# Mutating an antibody Fv against an iron-only hydrogenase system regulator

A protein surface rich in polar and charged groups is well served by water, and a binder must compensate for the hydration it displaces. The site on this target, an iron-only hydrogenase system regulator from Bacillota, posed that problem across helices, strands and loops, with acidic, basic and hydrophobic side chains intermingled.

Target sequence: MNRDICIVGILVDERSCQAPEVQEVLTKHGSRILSRNGIPDPGKERGIITLTMQASDEERISLENDLNGIGGVYTKSFCLAKAIE

Starting Fv: VH: EVQLVQSGAEVKKPGASVKVSCKASGYTFTVSWMHWVRQAPGQGLEWIGGIYPDDGRTKYRQKFQGRVTMTADTSTSTVYMELSSLRSEDTAVYYCARQGSGEDEDDYYMSFDVWGQGTLVTVSS VL: DVQVTQSPSSLSASVGDRVTITCRSSQSVTNDFGINMLSWYLHKPGKAPQLLIYEGSNRASGVPDRFSGSGSGTDFTLTISSLQPEDFATYYCMQSFLYPLTFGQGTKVEIK

Structure prediction before any mutation:
């Protein structure tokens, strides 16, 4: 199982009040998350979360699908490099 | 080939419960939300709720809260919807539908790309 | 809840006609990425619904190019550029911006 280094961007619409469920999902997938950073965007009533993951395609897609079913949450990702040895 | 195959038609009396199954194949069951939608005779489509099979997390339309229970069995790749305290207004065709998956690069998120064949539930005295 | 209203409720058309169905939501269903959280479905009696258009304007795999979607915010349109015999069905839009997910009431397209 190849676990590449990937960046996952997450937009959370604050009007949907889904932040607790987002945190629950991130905790569930936490073993594949190397770092995360949150940036508020109060002028647009949203939050932005950036993840660095070391994950297989299946593990990354699992996180994105889990998040995208919350409602008011949207993700994009791309992979940067092969796994660090 | 992705398929959703549902259990057969049911006839129930008012006050009873019904449990409809939806067996999935051809994709990774645990990584896609599964939803239930019904259509009563002469009516449009109505979303009932959804379940994430990996952890059993559910979302229900409020009008069904307290009467509907959705469960998933990952060992058989099957989702169930149980609706209790049936009334004649619950007569409908019930569909399971897969929320689009990231497995295919194209992102059908929050849309229903694969549907089961439907299960007619008739509630009559 | 986001209400979704389709227009017309029914229509009759001949093969080859251009058909336009509209869908209006009670609030914007365009998310902050600019993605339209609205999809269109075709439903024939005795068959499962079929996804036609997702994200307002993208055709699902295998859907003929005579089907197109357009619009943003609160106003969306499904267009069938040249109606075929297999296209008479009931069409539904669905918003997926917020739970509960909600469908329009449907538009029945009948052959004259």
């Amino acid at each position: 199982m190849n676990r590449d280094i990937c960046i996952v961007g997450i937009l959370v619409d604050e009007r949907s009040c889904q932040a607790p469920e987002v945190q629950e999902v991130l905790t569930k997938h936490g073993s594949r998350i190397l770092s995360r950073n949150g940036i508020p965007d109060p002028g647009k009533e949203r939050g932005i979360i950036t993840l660095t993951m070391q994950a297989s395609d299946e593990e990354r897609i699992s996180l994105e699908n889990d998040l995208n079913g919350i409602g008011g949450v949207y993700t994009k990702s791309f992979c940067l490099a092969k796994a660090i040895e | 080939e992705v398929q959703l195959v549902q259990s057969g038609a049911e006839v129930k009396k008012p006050g009873a419960s019904v449990k409809v199954s939806c067996k999935a194949s051809g994709y990774t069951f645990t990584v896609s939300w599964m939803h239930w939608v019904r259509q009563a005779p002469g009516q449009g489509l109505e979303w009932i709720g959804g379940i994430y099979p990996d952890d059993g997390r559910t979302k229900y339309r409020q009008k069904f809260q307290g009467r509907v229970t959705m469960t998933a069995d990952t060992s058989t790749s099957t989702v169930y919807m149980e609706l209790s305290s049936l009334r004649s207004e619950d007569t409908a065709v019930y569909y399971c539908a897969r929320q689009g998956s990231g497995e295919d690069e194209d992102d059908y998120y929050m849309s229903f790309d694969v549907w089961g064949q439907g299960t007619l539930v008739t509630v009559s005295s | 809840d986001v209400q979704v209203t389709q227009s017309p409720s029914s229509l009759s058309a001949s093969v080859g006609d251009r058909v336009t169905i509209t869908c209006r939501s009670s609030q914007s269903v365009t998310n902050d990425f600019g993605i339209n959280m609205l999809s269109w479905y075709l439903h024939k009696p005795g068959k499962a619904p079929q996804l036609l258009i997702y994200e307002g304007s993208n055709r699902a795999s295998g859907v003929p190019d005579r089907f197109s979607g357009s619009g943003s915010g609160t106003d969306f349109t499904l267009t069938i550029s040249s109606l075929q015999p297999e296209d008479f069905a009931t069409y539904y839009c669905m918003q997926s911006f917020l739970y509960p997910l909600t469908f329009g009431q449907g538009t029945k397209v009948e052959i004259k």

All structures were predicted, and all outcomes were computed from their interfaces rather than measured. Numbering is sequential along each chain and follows no antibody scheme; heavy and light denote the binder's chains.

## Round 1: heavy Y109T/light D32G

Heavy Tyr109 in CDR-H3, which rested against target Asn68, became threonine. Light Asp32 in CDR-L1, which paired with target Arg15, contacted Arg46 and lay near the like-charged Asp13, became glycine. The variant ranked level with the starting design, which remained the current lead. Threonine had no stable partner, while the glycine backbone hydrogen-bonded to target Asp13. Relief of repulsion may have offset the lost contacts.

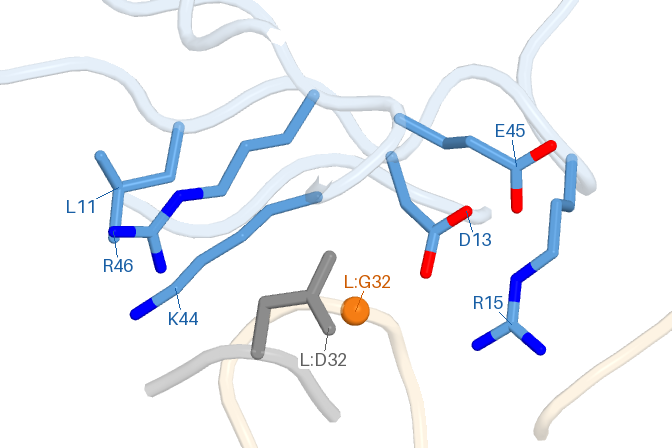
Light D32G (old side chain gray, new orange) is shown with target residues in blue, including Asp13, Arg15 and Arg46. Only one of the repeated predictions is pictured each time, with dashes for its possible hydrogen bonds; the text counts only contacts that most of the models share.

## Round 2: light M37S

Serine replaced light Met37, a CDR-L1 residue lying against target Tyr74. Predicted binding was essentially unchanged, and the mutation was dropped. Serine lost the tyrosine contact, but light Phe33 gained one with target Ile48, possibly in compensation.

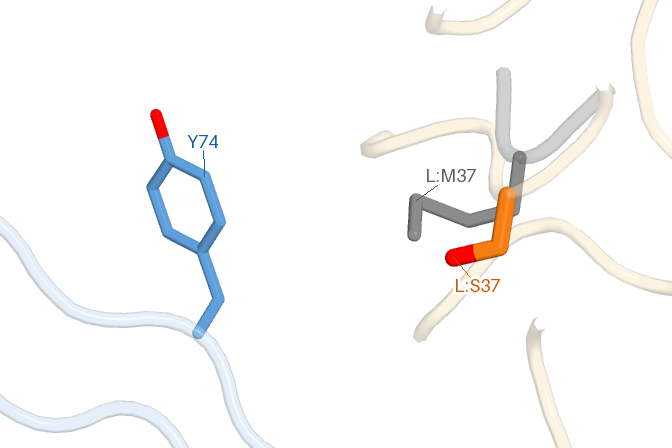
Light M37S is shown beside target Tyr74.

## Round 3: heavy D55G

Heavy Asp55 in CDR-H2, salt-bridged to target Lys28 but close to target Asp66, was changed to glycine. Affinity was expected to stay about the same, so the current lead stood. Glycine only grazed the lysine. However, heavy Asp54 gained a backbone hydrogen bond to it, and heavy Arg57 escaped its like charge and bonded to the target Asp66 backbone. The neighbors apparently made up for the missing bridge.

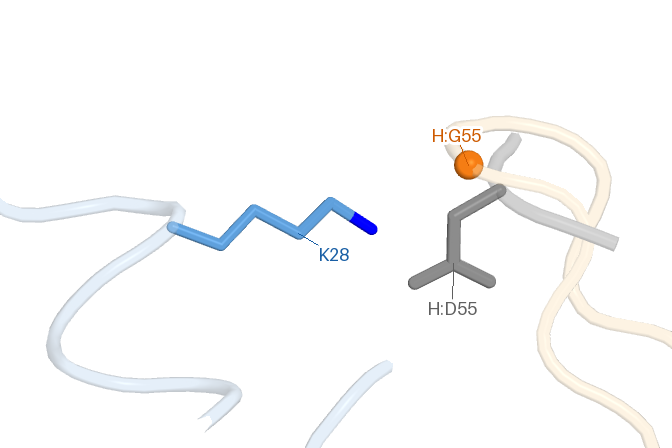
Heavy D55G is shown beside target Lys28.

## Round 4: heavy W33Q/light F33M

Two aromatics were replaced: heavy Trp33 in CDR-H1, which covered target Gly69, by glutamine, and light Phe33 in CDR-L1, which touched target Leu11, by methionine. The pair ranked far worse and was discarded. No reliable pose emerged from which to read new contacts. Flexible side chains may have substituted poorly for broad rings, but neither mutation was tested alone.

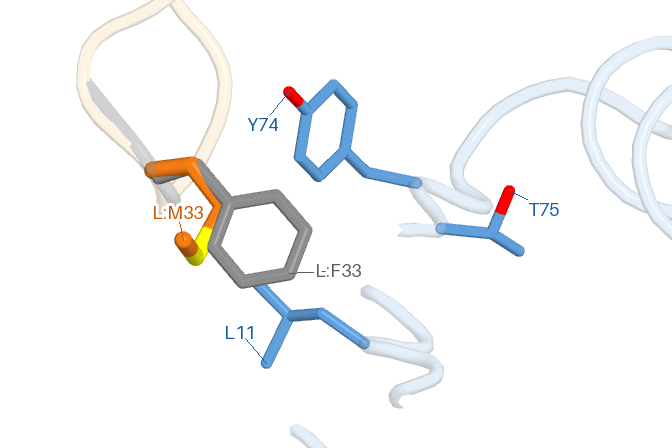
Light F33M is shown with target Leu11, Tyr74 and Thr75.

## Round 5: heavy R57E/G102F

Heavy Arg57 in CDR-H2, which bridged target Glu21 and Asp66, became glutamate. Heavy Gly102 in CDR-H3, whose backbone bonded to target Asn65, became phenylalanine. Together they were predicted to impair binding severely and were rejected. The complex could not be modelled with confidence. Either a carboxylate between two acids or a bulky ring in place of glycine could have been responsible.

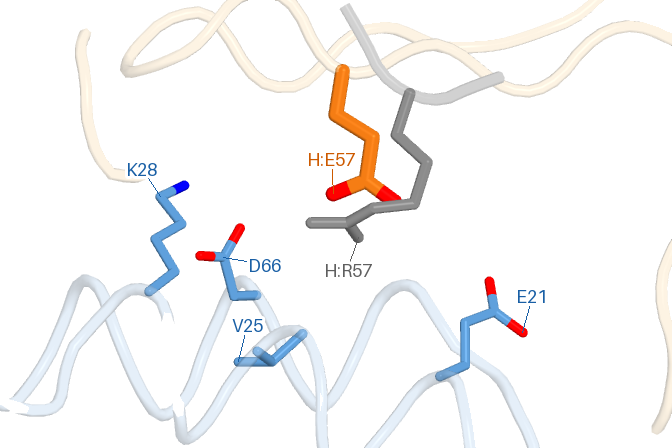
Heavy R57E is shown with target Glu21, Val25, Lys28 and Asp66.

## Round 6: heavy Y109L

Heavy Tyr109, still against target Asn68, was exchanged for leucine. The ranking hardly moved, and tyrosine stayed. Leucine preserved the contact, suggesting that this packing did not require an aromatic ring.

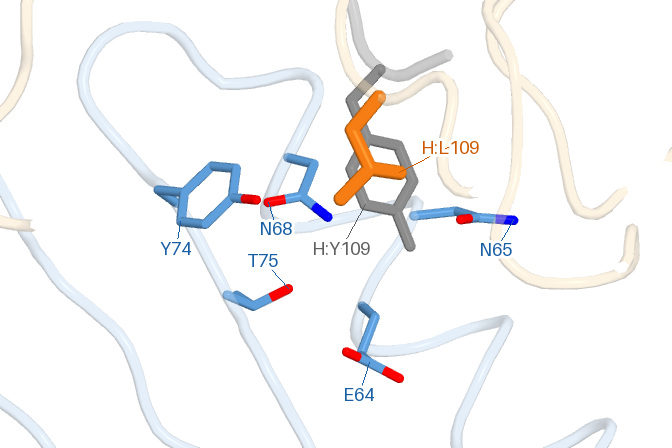
Heavy Y109L is shown with target Glu64, Asn68 and Tyr74.

## Round 7: heavy D54F/light F33I

Phenylalanine replaced heavy Asp54, a CDR-H2 salt-bridge partner of target Lys28, and isoleucine replaced light Phe33 beside target Leu11. The combination was expected to reduce affinity and was not kept. Its pose was uncertain, so the cost could have come from the lost charge pair, the lost light-chain ring or both.

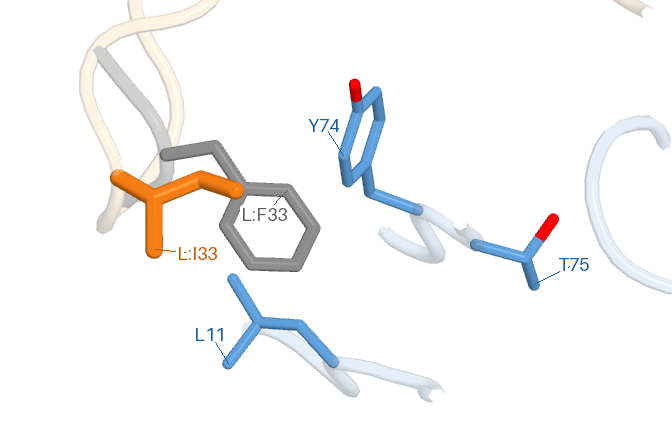
Light F33I is shown with target Leu11, Tyr74 and Thr75.

## Round 8: heavy Y52K/light I35V

Heavy Tyr52 in CDR-H2, which bonded to the target Ser62 backbone and leaned on Asn65 and Asp66, became lysine. Light Ile35 in CDR-L1, without a consistent contact, became valine. This variant ranked better and became the current lead.

Heavy Lys52 formed a salt bridge with target Asp66 and bonded to both the backbone and side chain of Ser62. Heavy Asp54 also bonded to that serine, and heavy Val31 reached target Glu58, while heavy Tyr109 left target Asn68. The gains apparently outweighed new like-charge approaches, of heavy Lys52 to target Lys28 and heavy Asp54 to target Asp66. Light Val35 remained unengaged, making lysine the likelier contributor, although it was not isolated.

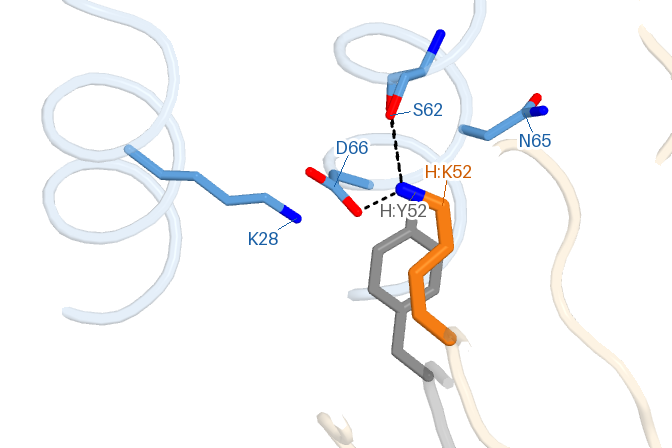
Heavy Y52K is shown with target Lys28, Ser62, Asn65 and Asp66.

## Round 9: heavy V31L

Heavy Val31 in CDR-H1, which touched target Glu58, Ile61 and Ser62 and made a backbone bond to Asn65, was lengthened to leucine. Little change in binding was predicted, and valine was retained. Leucine kept these contacts except Ile61, while heavy Thr28 lost target Glu58 and heavy Lys52 lost its bonds to target Ser62. The contacts did not explain why these losses were tolerated.

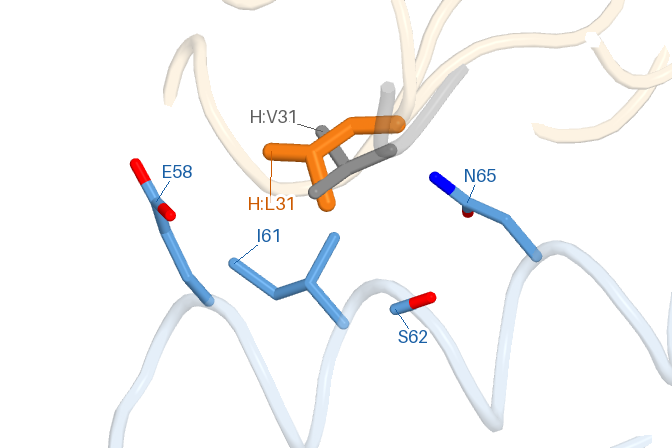
Heavy V31L is shown with target Glu58, Ile61, Ser62 and Asn65.

## Round 10: heavy Q99R/light Q27E

Heavy Gln99 in CDR-H3, which had no persistent partner, became arginine, and light Gln27 in CDR-L1, which only brushed target Arg15, became glutamate. The pair was expected to enhance affinity, and both mutations were carried forward. Arginine hydrogen-bonded to the target Asn68 backbone, glutamate formed a salt bridge with target Arg15, and light Phe97 settled against target Gly72. Either newly engaged side chain could have supplied the gain.

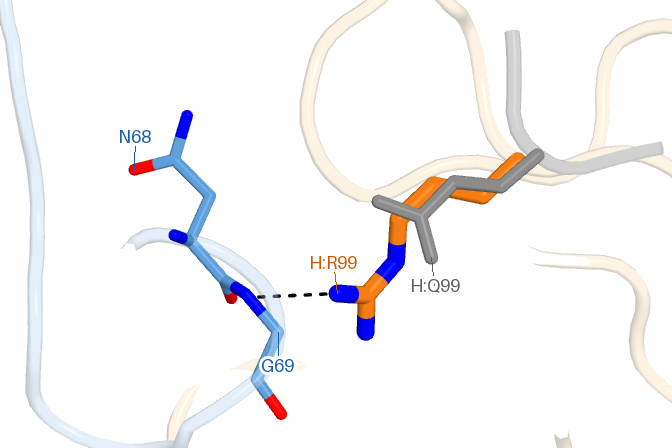
Heavy Q99R is shown with target Asn68 and Gly69.

## Round 11: light N31F

Light Asn31 in CDR-L1, which touched target Leu11 in the current lead, was mutated to phenylalanine. This single change ranked far worse and was abandoned. No dependable pose was obtained. The ring may have been too large for the space between this loop and the target, despite the hydrophobic neighbor.

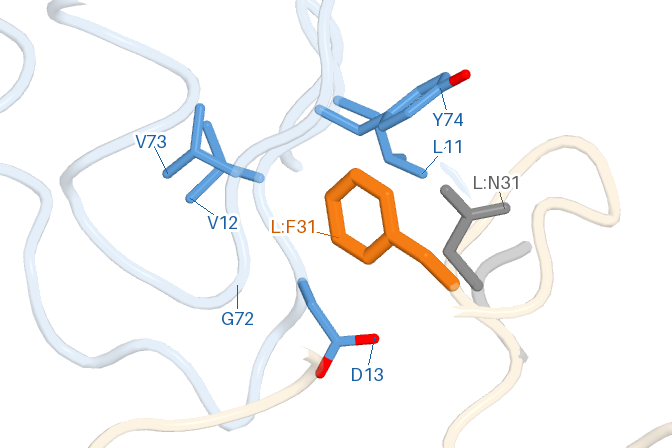
Light N31F is overlaid on the earlier design's pose, with target Leu11, Asp13, Gly72 and Tyr74.

## Round 12: heavy Y109K

Heavy Tyr109, by now without a stable target contact, was replaced with lysine. The mutation was predicted to improve binding and joined the current lead. Lysine formed a salt bridge with target Glu64 and a hydrogen bond to the Thr75 backbone. Heavy Glu103, heavy Met110 and light Asn31 gained packing against target Ile61, Tyr74 and Asp13, respectively, while light Tyr99 lost target Ile70. Since the threonine and leucine variants had been neutral, albeit in an earlier background, the benefit probably came from a positive charge on a long side chain.

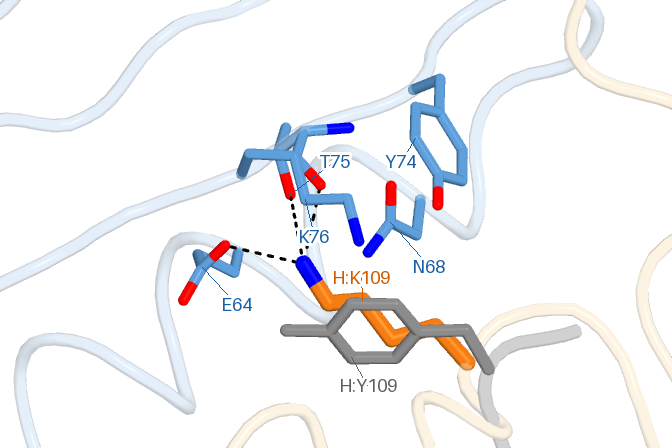
Heavy Y109K is shown with target Glu64, Asn68, Tyr74 and Thr75.

## Round 13: heavy D107Y/light D32H

Heavy Asp107 in CDR-H3, salt-bridged to target Lys76, became tyrosine. Light Asp32, now hydrogen-bonded to target Asp13, Glu14 and Arg46 despite the neighboring negative charges, became histidine. The variant ranked worse and was set aside. Tyrosine found no lasting partner, histidine held only the arginine, and light Thr30 lost its backbone bond to target Arg15. This loss of polar contacts may have caused the decline, though the two mutations could not be separated.

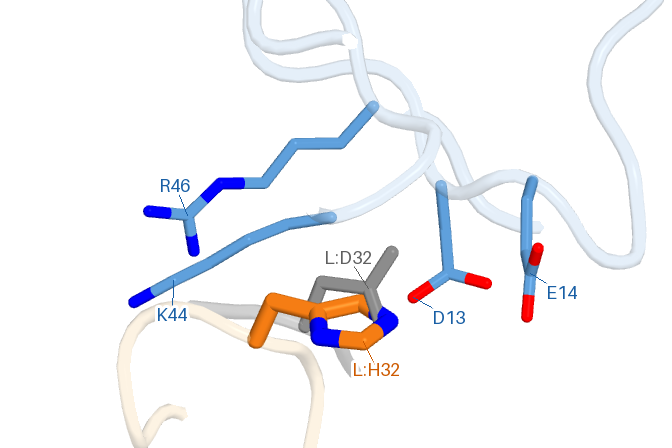
Light D32H is shown with target Asp13, Glu14, Lys44 and Arg46.

## Round 14: light S28D/F97S

Light Ser28 in CDR-L1, whose backbone bonded to target Arg15, became aspartate. Light Phe97 in CDR-L3, which lay across target Asp13, Arg15 and Gly72 and shared a backbone bond with that glycine, became serine. These mutations were expected to reduce affinity, leaving the current lead in place. Aspartate made no steady contact, serine scarcely reached the glycine, and the bridge from heavy Asp107 to target Lys76 disappeared. Removing the ring plausibly loosened this region, but the aspartate may have contributed.

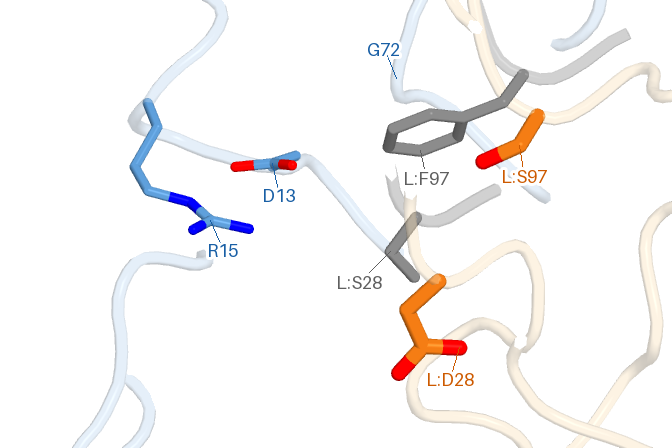
Light S28D/F97S is shown with target Asp13, Arg15 and Gly72.

## Round 15: light D32Y/F33W

Tyrosine replaced light Asp32, which contacted target Asp13, Glu14 and Arg46, and tryptophan replaced light Phe33, which touched target Leu11, Arg46 and Ile48. The result ranked about even with the current lead and was not adopted. Tyrosine met target Leu11, and tryptophan spread over Gly9, Ile10, Leu11, Tyr74 and Lys76. Broader packing may have balanced the lost polar contacts, which again included the heavy Asp107 salt bridge.

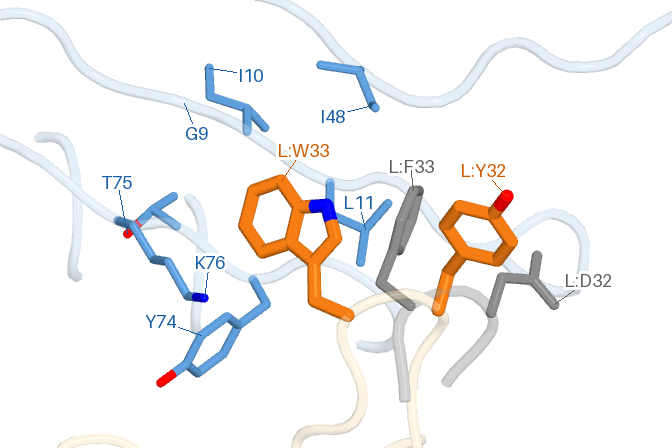
Light D32Y/F33W is shown with target Gly9, Ile10, Leu11, Tyr74 and Lys76.

## Heavy Y52K/Q99R/Y109K with light Q27E/I35V

The best design was the lead from round 12. It carried these five mutations, ranked far better than the start and had a confidently predicted interface.

Final Fv: VH: EVQLVQSGAEVKKPGASVKVSCKASGYTFTVSWMHWVRQAPGQGLEWIGGIKPDDGRTKYRQKFQGRVTMTADTSTSTVYMELSSLRSEDTAVYYCARRGSGEDEDDYKMSFDVWGQGTLVTVSS VL: DVQVTQSPSSLSASVGDRVTITCRSSESVTNDFGVNMLSWYLHKPGKAPQLLIYEGSNRASGVPDRFSGSGSGTDFTLTISSLQPEDFATYYCMQSFLYPLTFGQGTKVEIK

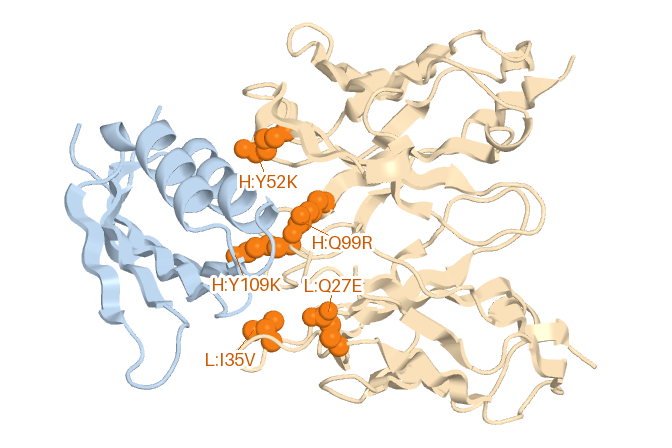
The final complex is shown with the target in pale blue, the binder in pale orange and the mutated side chains as orange spheres.

## What the predictions favored

Along the target's helix, the predictions favored long, basic side chains: heavy Lys109 facing target Glu64 and, on evidence from paired mutations, heavy Lys52 at target Ser62 and Asp66 and heavy Arg99 at the target Asn68 backbone. Acidic heavy Asp54 and Asp107 complemented target Lys28 and Lys76. Light Glu27 was less clearly useful, as its salt bridge was absent from the final interface.

Aromatics supplied packing, with heavy Trp33 over target Gly69, phenylalanine or tryptophan at light position 33 against target Leu11, and light Phe97 beside target Gly72. Heavy positions 31 and 55 and light position 37 tolerated the substitutions tried.

The clearest change to avoid was a bulky ring at light position 31. Paired mutations also argued, less decisively, against removing those aromatics, reversing the charge of heavy Arg57, enlarging heavy Gly102 or trading heavy Asp54 or Asp107 for a ring.